Interviewer: The target is a Knr4/Smi1-like domain-containing protein from Bacillales.

Target sequence: MNVNWIMSKPLRDEKEVSRFENMLGIVLPEDYKVCVDYNNAGRPRPNVFDTAHRKELVAKALLSFDQSHVENIWTTYENLKNQLPKLIVPFMSDQFGNYICFDYRTSNEITVVLWDHELSHQNITEGIIYIANSFSEFVEGLYELN

Starting antibody Fv: VH: QVQLQESGPGLVKPSETLSLTCTVSGFSDDFPVIHWVRQAPGKGLEWLGVILVTRKTKYNTPFTSRLTISVDTSKNQFSLKLSSVTAADTAVYYCARQELTALDHWGQGTLVTVSS VL: EIVLTQSPDFQSVTPKEKVTITCRASQSVSNFLHWYQQKPDQSPKLLIKHATTLASGIPSRFSGSGSGTDFTLTINSLEAEDAATYYCQQRSEYPFTFGQGTKLEIK

The predicted pose of the binder on its target:
């Protein structure tokens, strides 16, 4: 099923994506970067996803790479850096104020996880919940409630 | 508590390979991002390269054919190899740790002299 | 490759005076510019990150300003221990380049 991205906000300077990579010393997934090129700050439709134990969660919006936007990746990362486990990088908000993130902790693949900030207060690693093996798998798995 | 320490031979003959190690300790990071920078006597700072979290390397343009940066994560040791050295490669070599935005911790540096 | 040009190359200054060092980039680096201090026979030390933010432990007499292509490091009341060489570095894109340096001497 194709995802339609709505309410995208144009990215005025494409160098912002590579500057974010340089700041963190990472390489972001290419499928995600292609998506951001067309759909910066976009909201997916359909937008519902599951984890193994939690159903009907809602993806809200891609974090913008433009520092002037309200929900931007720069401010979000700066605000969360002392709460996030190392090598966990937020890229999308959910409806409950948690974040969908890339997980760089495994050396071979960049997976998609949910970071639940309330569970992280109890145990930093218990706040990380697996979603998908890639950005494309996550997006293709989005569905609509009837 | 955070410590970076460069080591290697102080003298290297022309045409040979310069080989340095940076040992990193006291960081909480699973994989610190380490840059190499050098400074010829009486000259400015020159960025050489970096190894990223993804293990990809980036090198400064004049060095792409001669420079290899690598890591042994089990020992927290970062290595620099510069092949085919000349007197122009005589410099103090630094390793430096990236903290999000900048190089916030530097080793003390090690002088490498290229001479017969 | 982005070239950073510092001015002046050298400056002899009197204690308590205000000192201004500039760094001009050949193309925009946004706010991805950092300042380092290097005293004789020492490693570089981070002073200012992201053009304007003081690094931890740096005295408030140091400040940075600018964005895009034009940046300034200011020392508002120079002290003897500020005799050093100052470098700007851009981190906007590879290769990460340094300015040529500005040497300050106290006199």
């Amino acid at each position: 099923m194709n995802v339609n991205w709505i309410m995208s906000k144009p990215l005025r300077d494409e160098k912002e994506v590579s500057r974010f990579e340089n700041m963190l010393g990472i390489v972001l997934p290419e499928d995600y970067k292609v998506c951001v090129d067309y759909n910066n700050a976009g909201r997916p439709r359909p937008n519902v996803f599951d984890t193994a134990h939690r159903k009907e969660l809602v993806a809200k919006a891609l974090l913008s790479f433009d520092q002037s936007h309200v929900e931007n990746i720069w401010t979000t990362y700066e605000n969360l850096k002392n709460q996030l486990p190392k090598l966990i990088v937020p890229f999308m908000s959910d409806q409950f104020g948690n974040y969908i993130c890339f997980d760089y902790r495994t050396s071979n693949e960049i997976t998609v996880v949910l970071w639940d900030h309330e569970l992280s207060h109890q145990n930093i690693t218990e706040g990380i919940i697996y979603i998908a093996n890639s950005f494309s798998e996550f997006v293709e798995g989005l569905y609509e409630l009837n | 508590q955070v410590q970076l320490q460069e080591s290697g031979p102080g003298l290297v003959k022309p045409s040979e390979t310069l080989s340095l190690t940076c040992t990193v300790s006291g960081f909480s990071d699973d994989f610190p991002v380490i840059h190499w920078v050098r400074q010829a006597p009486g000259k400015g700072l020159e960025w050489l390269g970096v190894i990223l979290v993804t293990r990809k390397t980036k090198y400064n343009t004049p060095f792409t054919s001669r420079l290899t940066i690598s890591v042994d994560t089990s020992k927290n040791q970062f290595s620099l190899k510069l092949s085919s050295v000349t007197a122009a490669d005589t410099a103090v070599y630094y390793c430096a740790r990236q903290e999000l935005t900048a190089l916030d911790h530097w080793g003390q540096g090690t002088l490498v002299t290229v001479s017969s | 490759e982005i070239v950073l040009t510092q001015s002046p190359d050298f400056q002899s200054v009197t204690p308590k005076e205000k000192v201004t060092i500039t760094c001009r980039a050949s193309q925009s680096v946004s706010n991805f510019l950092h300042w380092y201090q290097q005293k004789p026979d020492q490693s570089p030390k981070l002073l200012i990150k992201h053009a304007t933010t003081l690094a931890s432990g740096i005295p408030s007499r140091f400040s940075g300003s600018g964005s895009g292509t034009d940046f300034t490091l200011t020392i508002n009341s120079l002290e003897a221990e500020d005799a050093a060489t100052y470098y700007c570095q851009q981190r906007s894109e590879y290769p990460f380049t340094f300015g040529q340096g500005t040497k300050l001497e106290i006199k």

Designer: All structures and binding effects here are model predictions, so experiments might show something different.

Interviewer: With each chain numbered sequentially, H: and L: marking the heavy and light chains, and target residues unprefixed, the first mutation is L:S92K. How does it fare?

Designer: It ranks lower than the start. In CDR-L3, L:S92 hydrogen-bonds to R19 and, through its backbone, to N22, both on a target helix. The variant has no reliable pose, so its contacts are unknown, though a positive charge beside R19 is plausibly unwelcome.

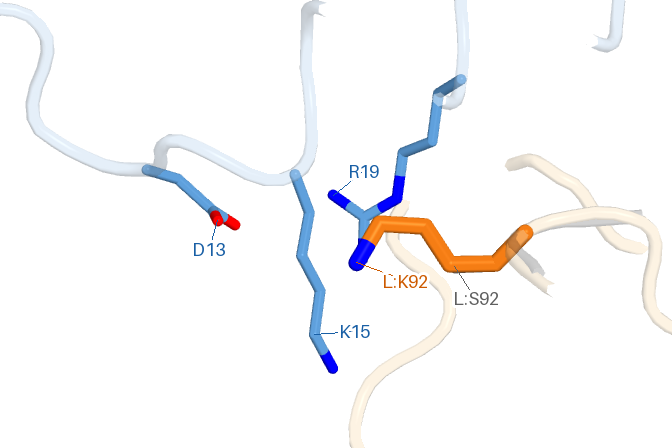
L:S92K laid onto the earlier pose near D13, K15 and R19, with the old side chain gray, the new one orange and target residues blue. In every panel, a dashed line is a polar contact in that particular model; the description keeps to bonds found in a majority of the models.

Interviewer: What about H:Q98K, in CDR-H3?

Designer: It is computed to be unfavorable, so the start remains the incumbent. H:Q98 hydrogen-bonds to the backbone of N22 and M23. Lysine probably cannot reproduce the geometry of that amide, but the model cannot place this variant with confidence.

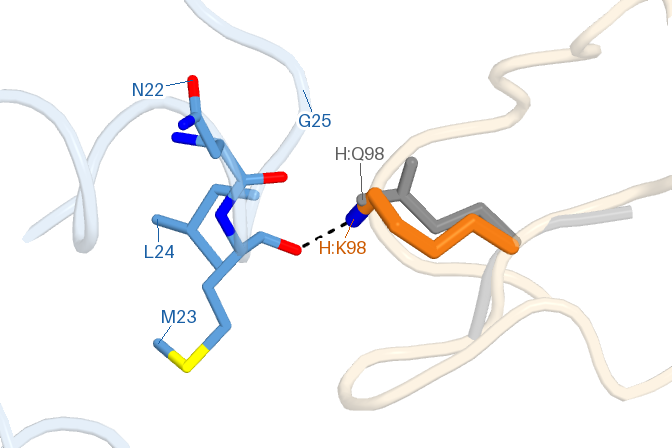
H:Q98K beside target residues N22, M23, L24 and G25.

Interviewer: How does H:T54L, in CDR-H2, compare?

Designer: It is expected to enhance affinity greatly, and it becomes the incumbent. Threonine rests against V27 and Y104, whereas leucine lies against Y104, S107 and I110. Nearby, H:V33 gains contact with G25, and H:V53 with Y104. A longer, nonpolar side chain seems to suit this loop surface, with its aromatic ring and isoleucine.

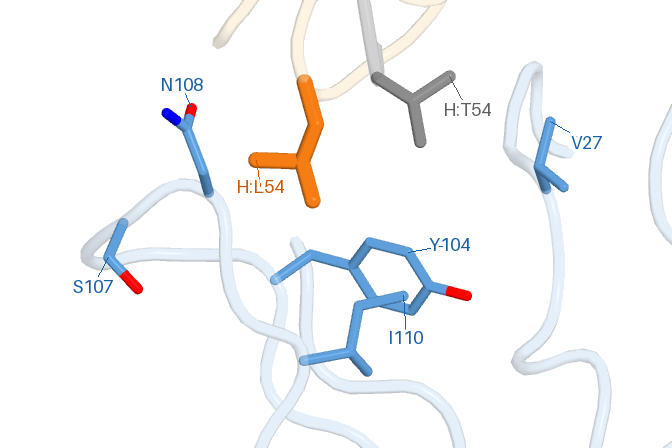
H:T54L among target residues V27, Y104, S107, N108 and I110.

Interviewer: And its neighbor, H:V53F?

Designer: That variant is far less likely to bind, by the model. H:V53 shares a backbone hydrogen bond with G25 and nestles against I26, L87 and Y104. Phenylalanine keeps only L87, and H:L54 loses Y104 as well. The ring may be too bulky for the space.

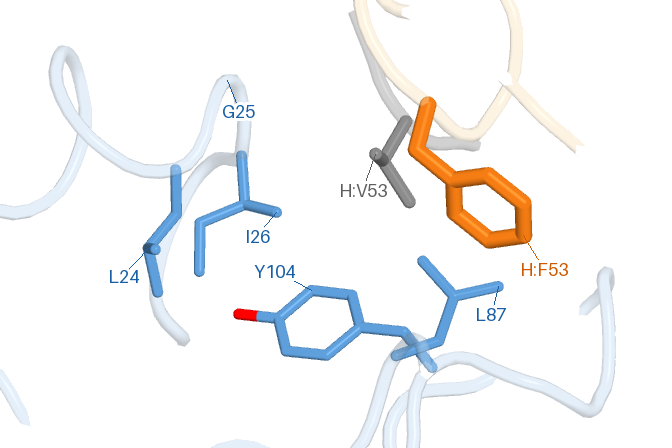
H:V53F with target residues L24, G25, I26, L87 and Y104.

Interviewer: What does the round with H:L54N show?

Designer: Asparagine is inferior by the score, so leucine stays. Where leucine sits against Y104, S107 and I110, asparagine only grazes Y104 and I110. The two side chains are similar in size, which suggests that nonpolar character matters here.

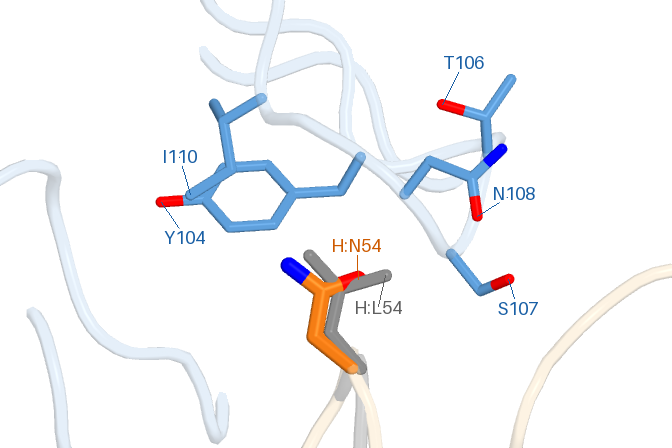
H:L54N near target residues Y104, T106, S107, N108 and I110.

Interviewer: Back in CDR-H3, what does H:Q98V do?

Designer: It is expected to reduce affinity sharply. The hydrogen bonds to the backbone of N22 and M23 give way to a faint contact with M23, and H:L100 shifts from M23 to K81. Valine is short and has no polar side-chain group, a likely reason it cannot stand in for glutamine.

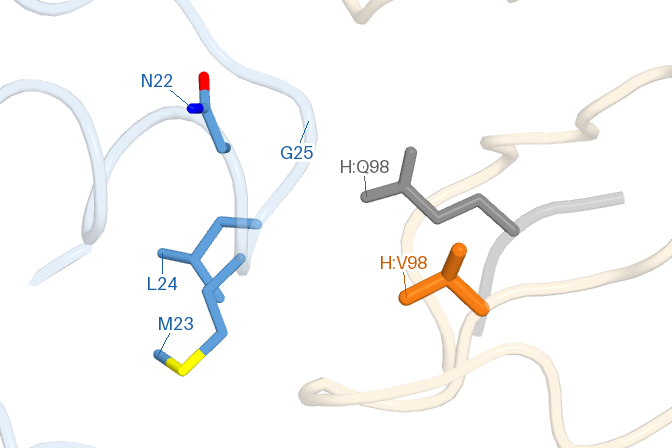
H:Q98V beside target residues N22, M23, L24 and G25.

Interviewer: Where does H:V33S, in CDR-H1, rank?

Designer: Lower than the incumbent. Valine packs against G25, while serine hydrogen-bonds to that residue's backbone. H:D29 picks up K86, but H:V53 loses L87. The new bond apparently does not repay the lost packing, perhaps because a hydroxyl must give up water to form it.

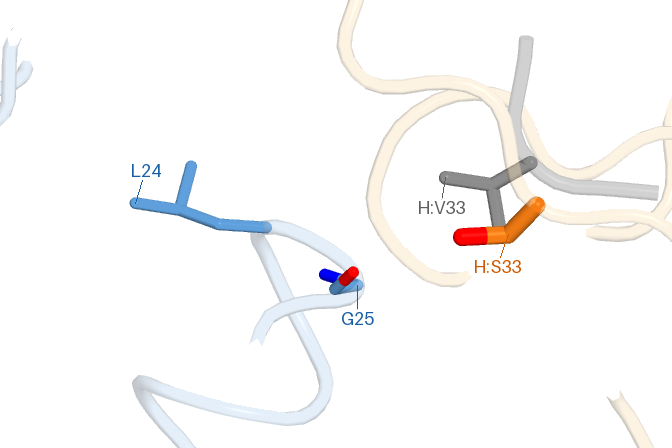
H:V33S next to target residues L24 and G25.

Interviewer: And L:F32L, in CDR-L1?

Designer: The mutation is computed to be unfavorable. Phenylalanine spans R19 and W74, while leucine reaches only R19. Both are hydrophobic, so the reach and flat face of the ring are probably what count.

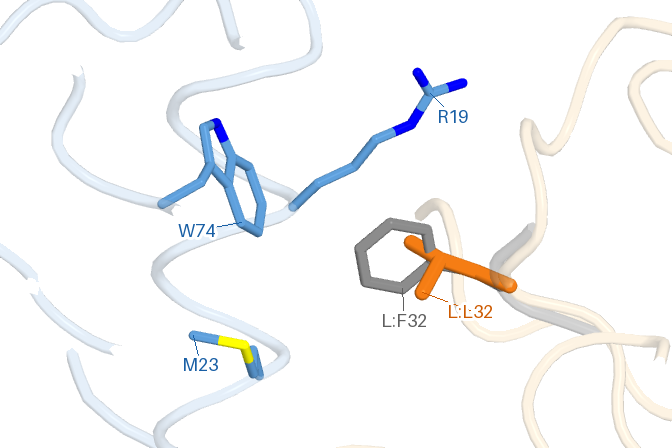
L:F32L with target residues R19, M23 and W74.

Interviewer: L:S92K comes up again, now alongside H:L54. What happens?

Designer: It ranks far lower than the incumbent. Serine's hydrogen bonds to R19 and N22 are again exchanged for a complex the model cannot settle on. A long, positive side chain may fit poorly near R19, but there are no dependable contacts to confirm that.

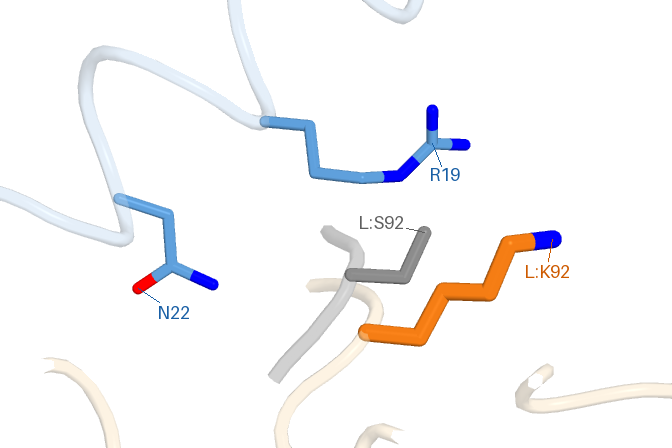
L:S92K near target residues R19 and N22.

Interviewer: What comes of H:V53P?

Designer: It is about level by the score, and valine stays. Proline, which has no backbone NH, loses the G25 hydrogen bond along with I26 and Y104, keeping L87. H:V33 loses G25, and H:L54 trades Y104 for E109. The contacts do not explain the tie. Since phenylalanine suffers similar losses and ranks far lower, its bulk looks like the more probable problem.

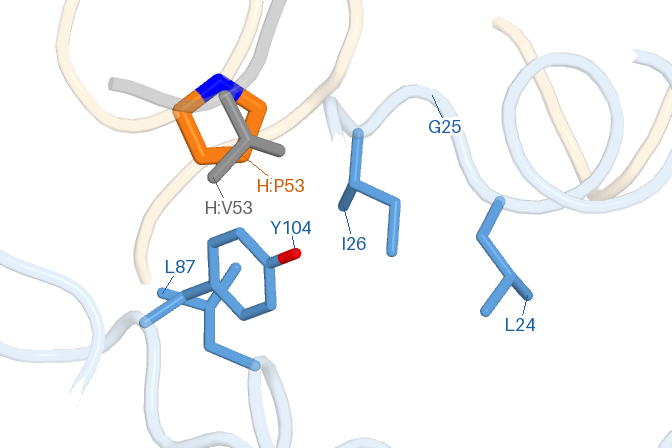
H:V53P with target residues L24, G25, I26, L87 and Y104.

Interviewer: How does the model treat L:R91S, in CDR-L3?

Designer: It ranks higher and is carried forward with H:L54. Arginine hydrogen-bonds to the backbone of N22, whereas serine bonds to N22 through its own backbone, and L:S30 gains contact with R19. Removing a large, positive side chain may help the light chain settle against a helix bearing K15 and R19.

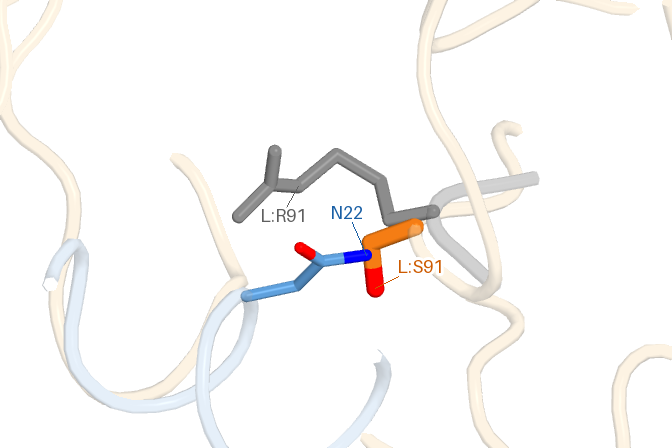
L:R91S beside target residue N22.

Interviewer: What is the result for H:T101G, in CDR-H3?

Designer: This variant is more likely to bind, by the model, and takes over as the incumbent. Threonine and glycine both make a backbone-to-backbone hydrogen bond with M23. The differences lie elsewhere: L:F32 now reaches M23, while L:S91 loses its bond to N22. My inference is that dropping the side chain lets the ring of L:F32 approach the methionine.

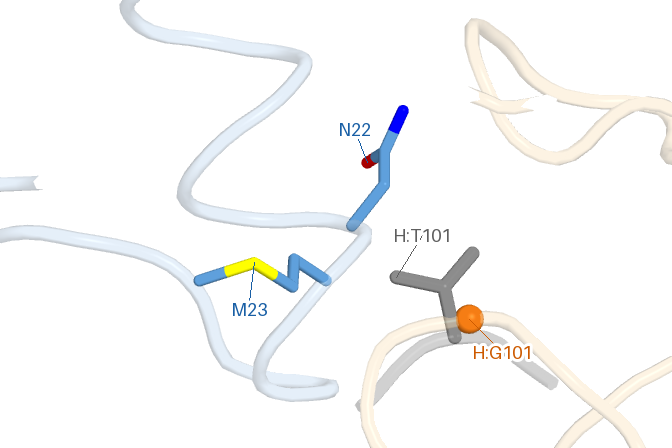
H:T101G near target residues N22 and M23.

Interviewer: And H:G101Q, at the same position?

Designer: It is expected to reduce affinity, so glycine is kept. Glutamine leans on M23 but lacks the backbone bond. L:F32 loses M23 and L:S30 loses R19, although L:S91 regains its N22 bond and L:E93 forms a salt bridge with K15. That fits the idea that a side chain here crowds the packing around M23.

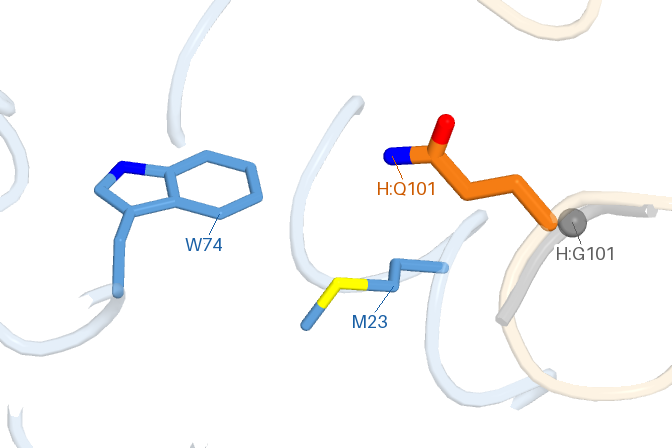
H:G101Q with target residues M23 and W74.

Interviewer: What does L:Y94L do in CDR-L3?

Designer: Predicted affinity is about unchanged, and the incumbent stands. Tyrosine lies against N22, which leucine only brushes, and H:G101 loses its backbone bond to M23. Neither interaction appears decisive in this setting.

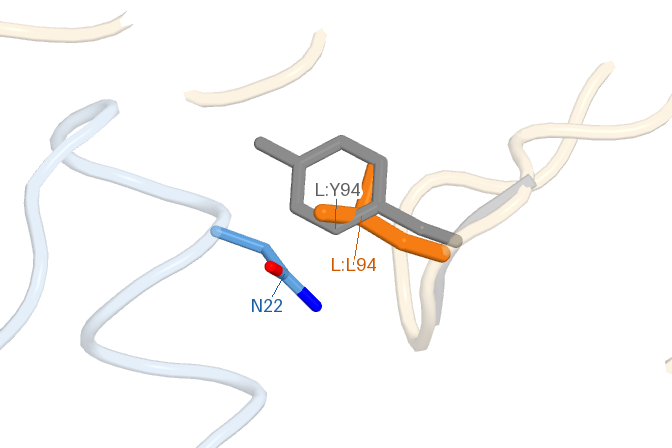
L:Y94L beside target residue N22.

Interviewer: How about H:L52V, in CDR-H2?

Designer: It is computed to be roughly neutral and is not adopted. Either side chain covers G25, so the shorter one seems sufficient. H:D30 gains contact with L87 and L:E93 makes a salt bridge with K15, with no clear net benefit.

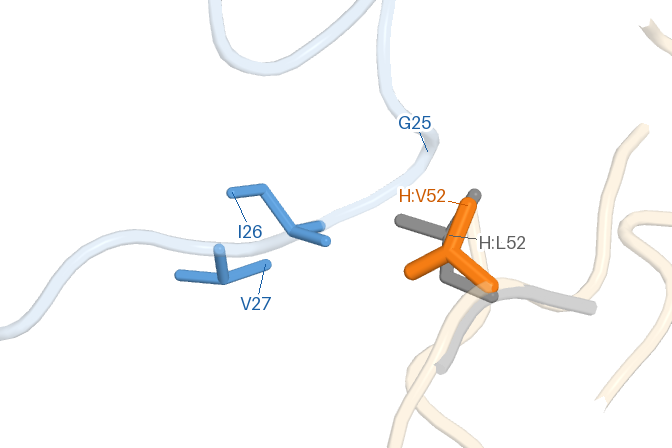
H:L52V near target residues G25, I26 and V27.

Interviewer: What happens in the round with L:S92Y?

Designer: The variant is far inferior by the score. Tyrosine keeps the backbone bond to N22 and lies along K15 and R19, but gives up serine's hydrogen bond to R19. Although L:E93 gains the K15 salt bridge, CDR-L1 loses the bonds from L:Q27 to K15 and L:S28 to R19, plus the contact of L:S30 with R19. Taken with lysine, this suggests that large side chains disrupt the polar network here.

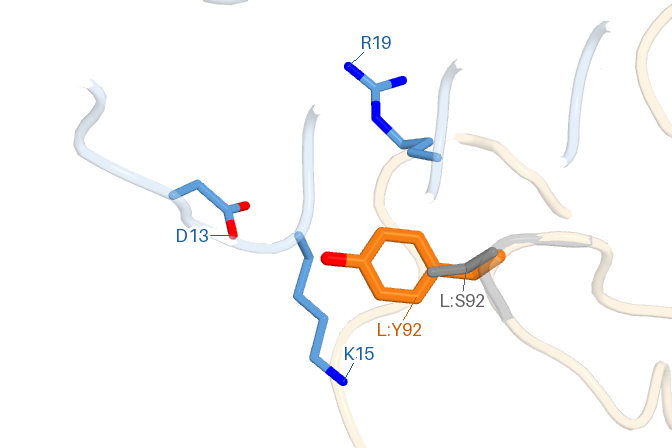
L:S92Y among target residues D13, K15 and R19.

Interviewer: And H:F31W, in CDR-H1?

Designer: It ranks about the same, so phenylalanine remains. Both rings rest on L87, and the larger one finds no additional partner.

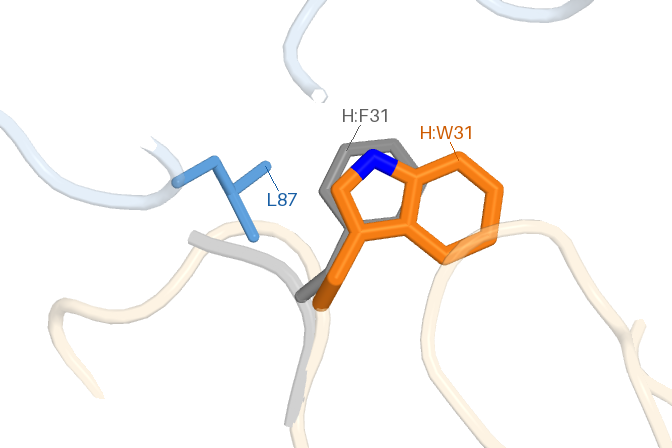
H:F31W next to target residue L87.

Interviewer: Which design ranks highest overall?

Designer: The one carrying H:T54L, L:R91S and H:T101G. It ranks far higher than the start, and its interface is predicted with confidence.

Its sequence is: VH: QVQLQESGPGLVKPSETLSLTCTVSGFSDDFPVIHWVRQAPGKGLEWLGVILVLRKTKYNTPFTSRLTISVDTSKNQFSLKLSSVTAADTAVYYCARQELGALDHWGQGTLVTVSS VL: EIVLTQSPDFQSVTPKEKVTITCRASQSVSNFLHWYQQKPDQSPKLLIKHATTLASGIPSRFSGSGSGTDFTLTINSLEAEDAATYYCQQSSEYPFTFGQGTKLEIK

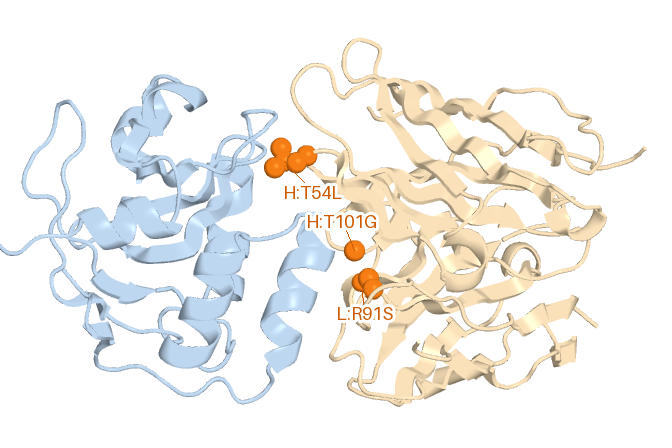
The whole final complex, with the target pale blue, the binder pale orange and side chains that differ from the start as orange spheres.

Interviewer: So what does this target want from a binder?

Designer: On the target's loops, the predictions favor nonpolar side chains of fitting size: leucine at H:54 against Y104, S107 and I110, a compact valine or proline at H:53 by L87, and valine at H:33 over G25. Along the helix from K15 to M23, they favor glutamine at H:98 to bond with the backbone, serine at L:92 to engage R19 and N22, and phenylalanine at L:32 to span R19, M23 and W74. Small residues do better beside these, namely glycine at H:101 and serine at L:91, while H:31, H:52 and L:94 tolerate the hydrophobic replacements tried.

The predictions argue against lysine or tyrosine at L:92, lysine or valine at H:98, a bulky ring at H:53, and polar substitutes at H:33 or H:54. They also favor judging any new hydrogen bond or salt bridge by the neighboring contacts lost along with it.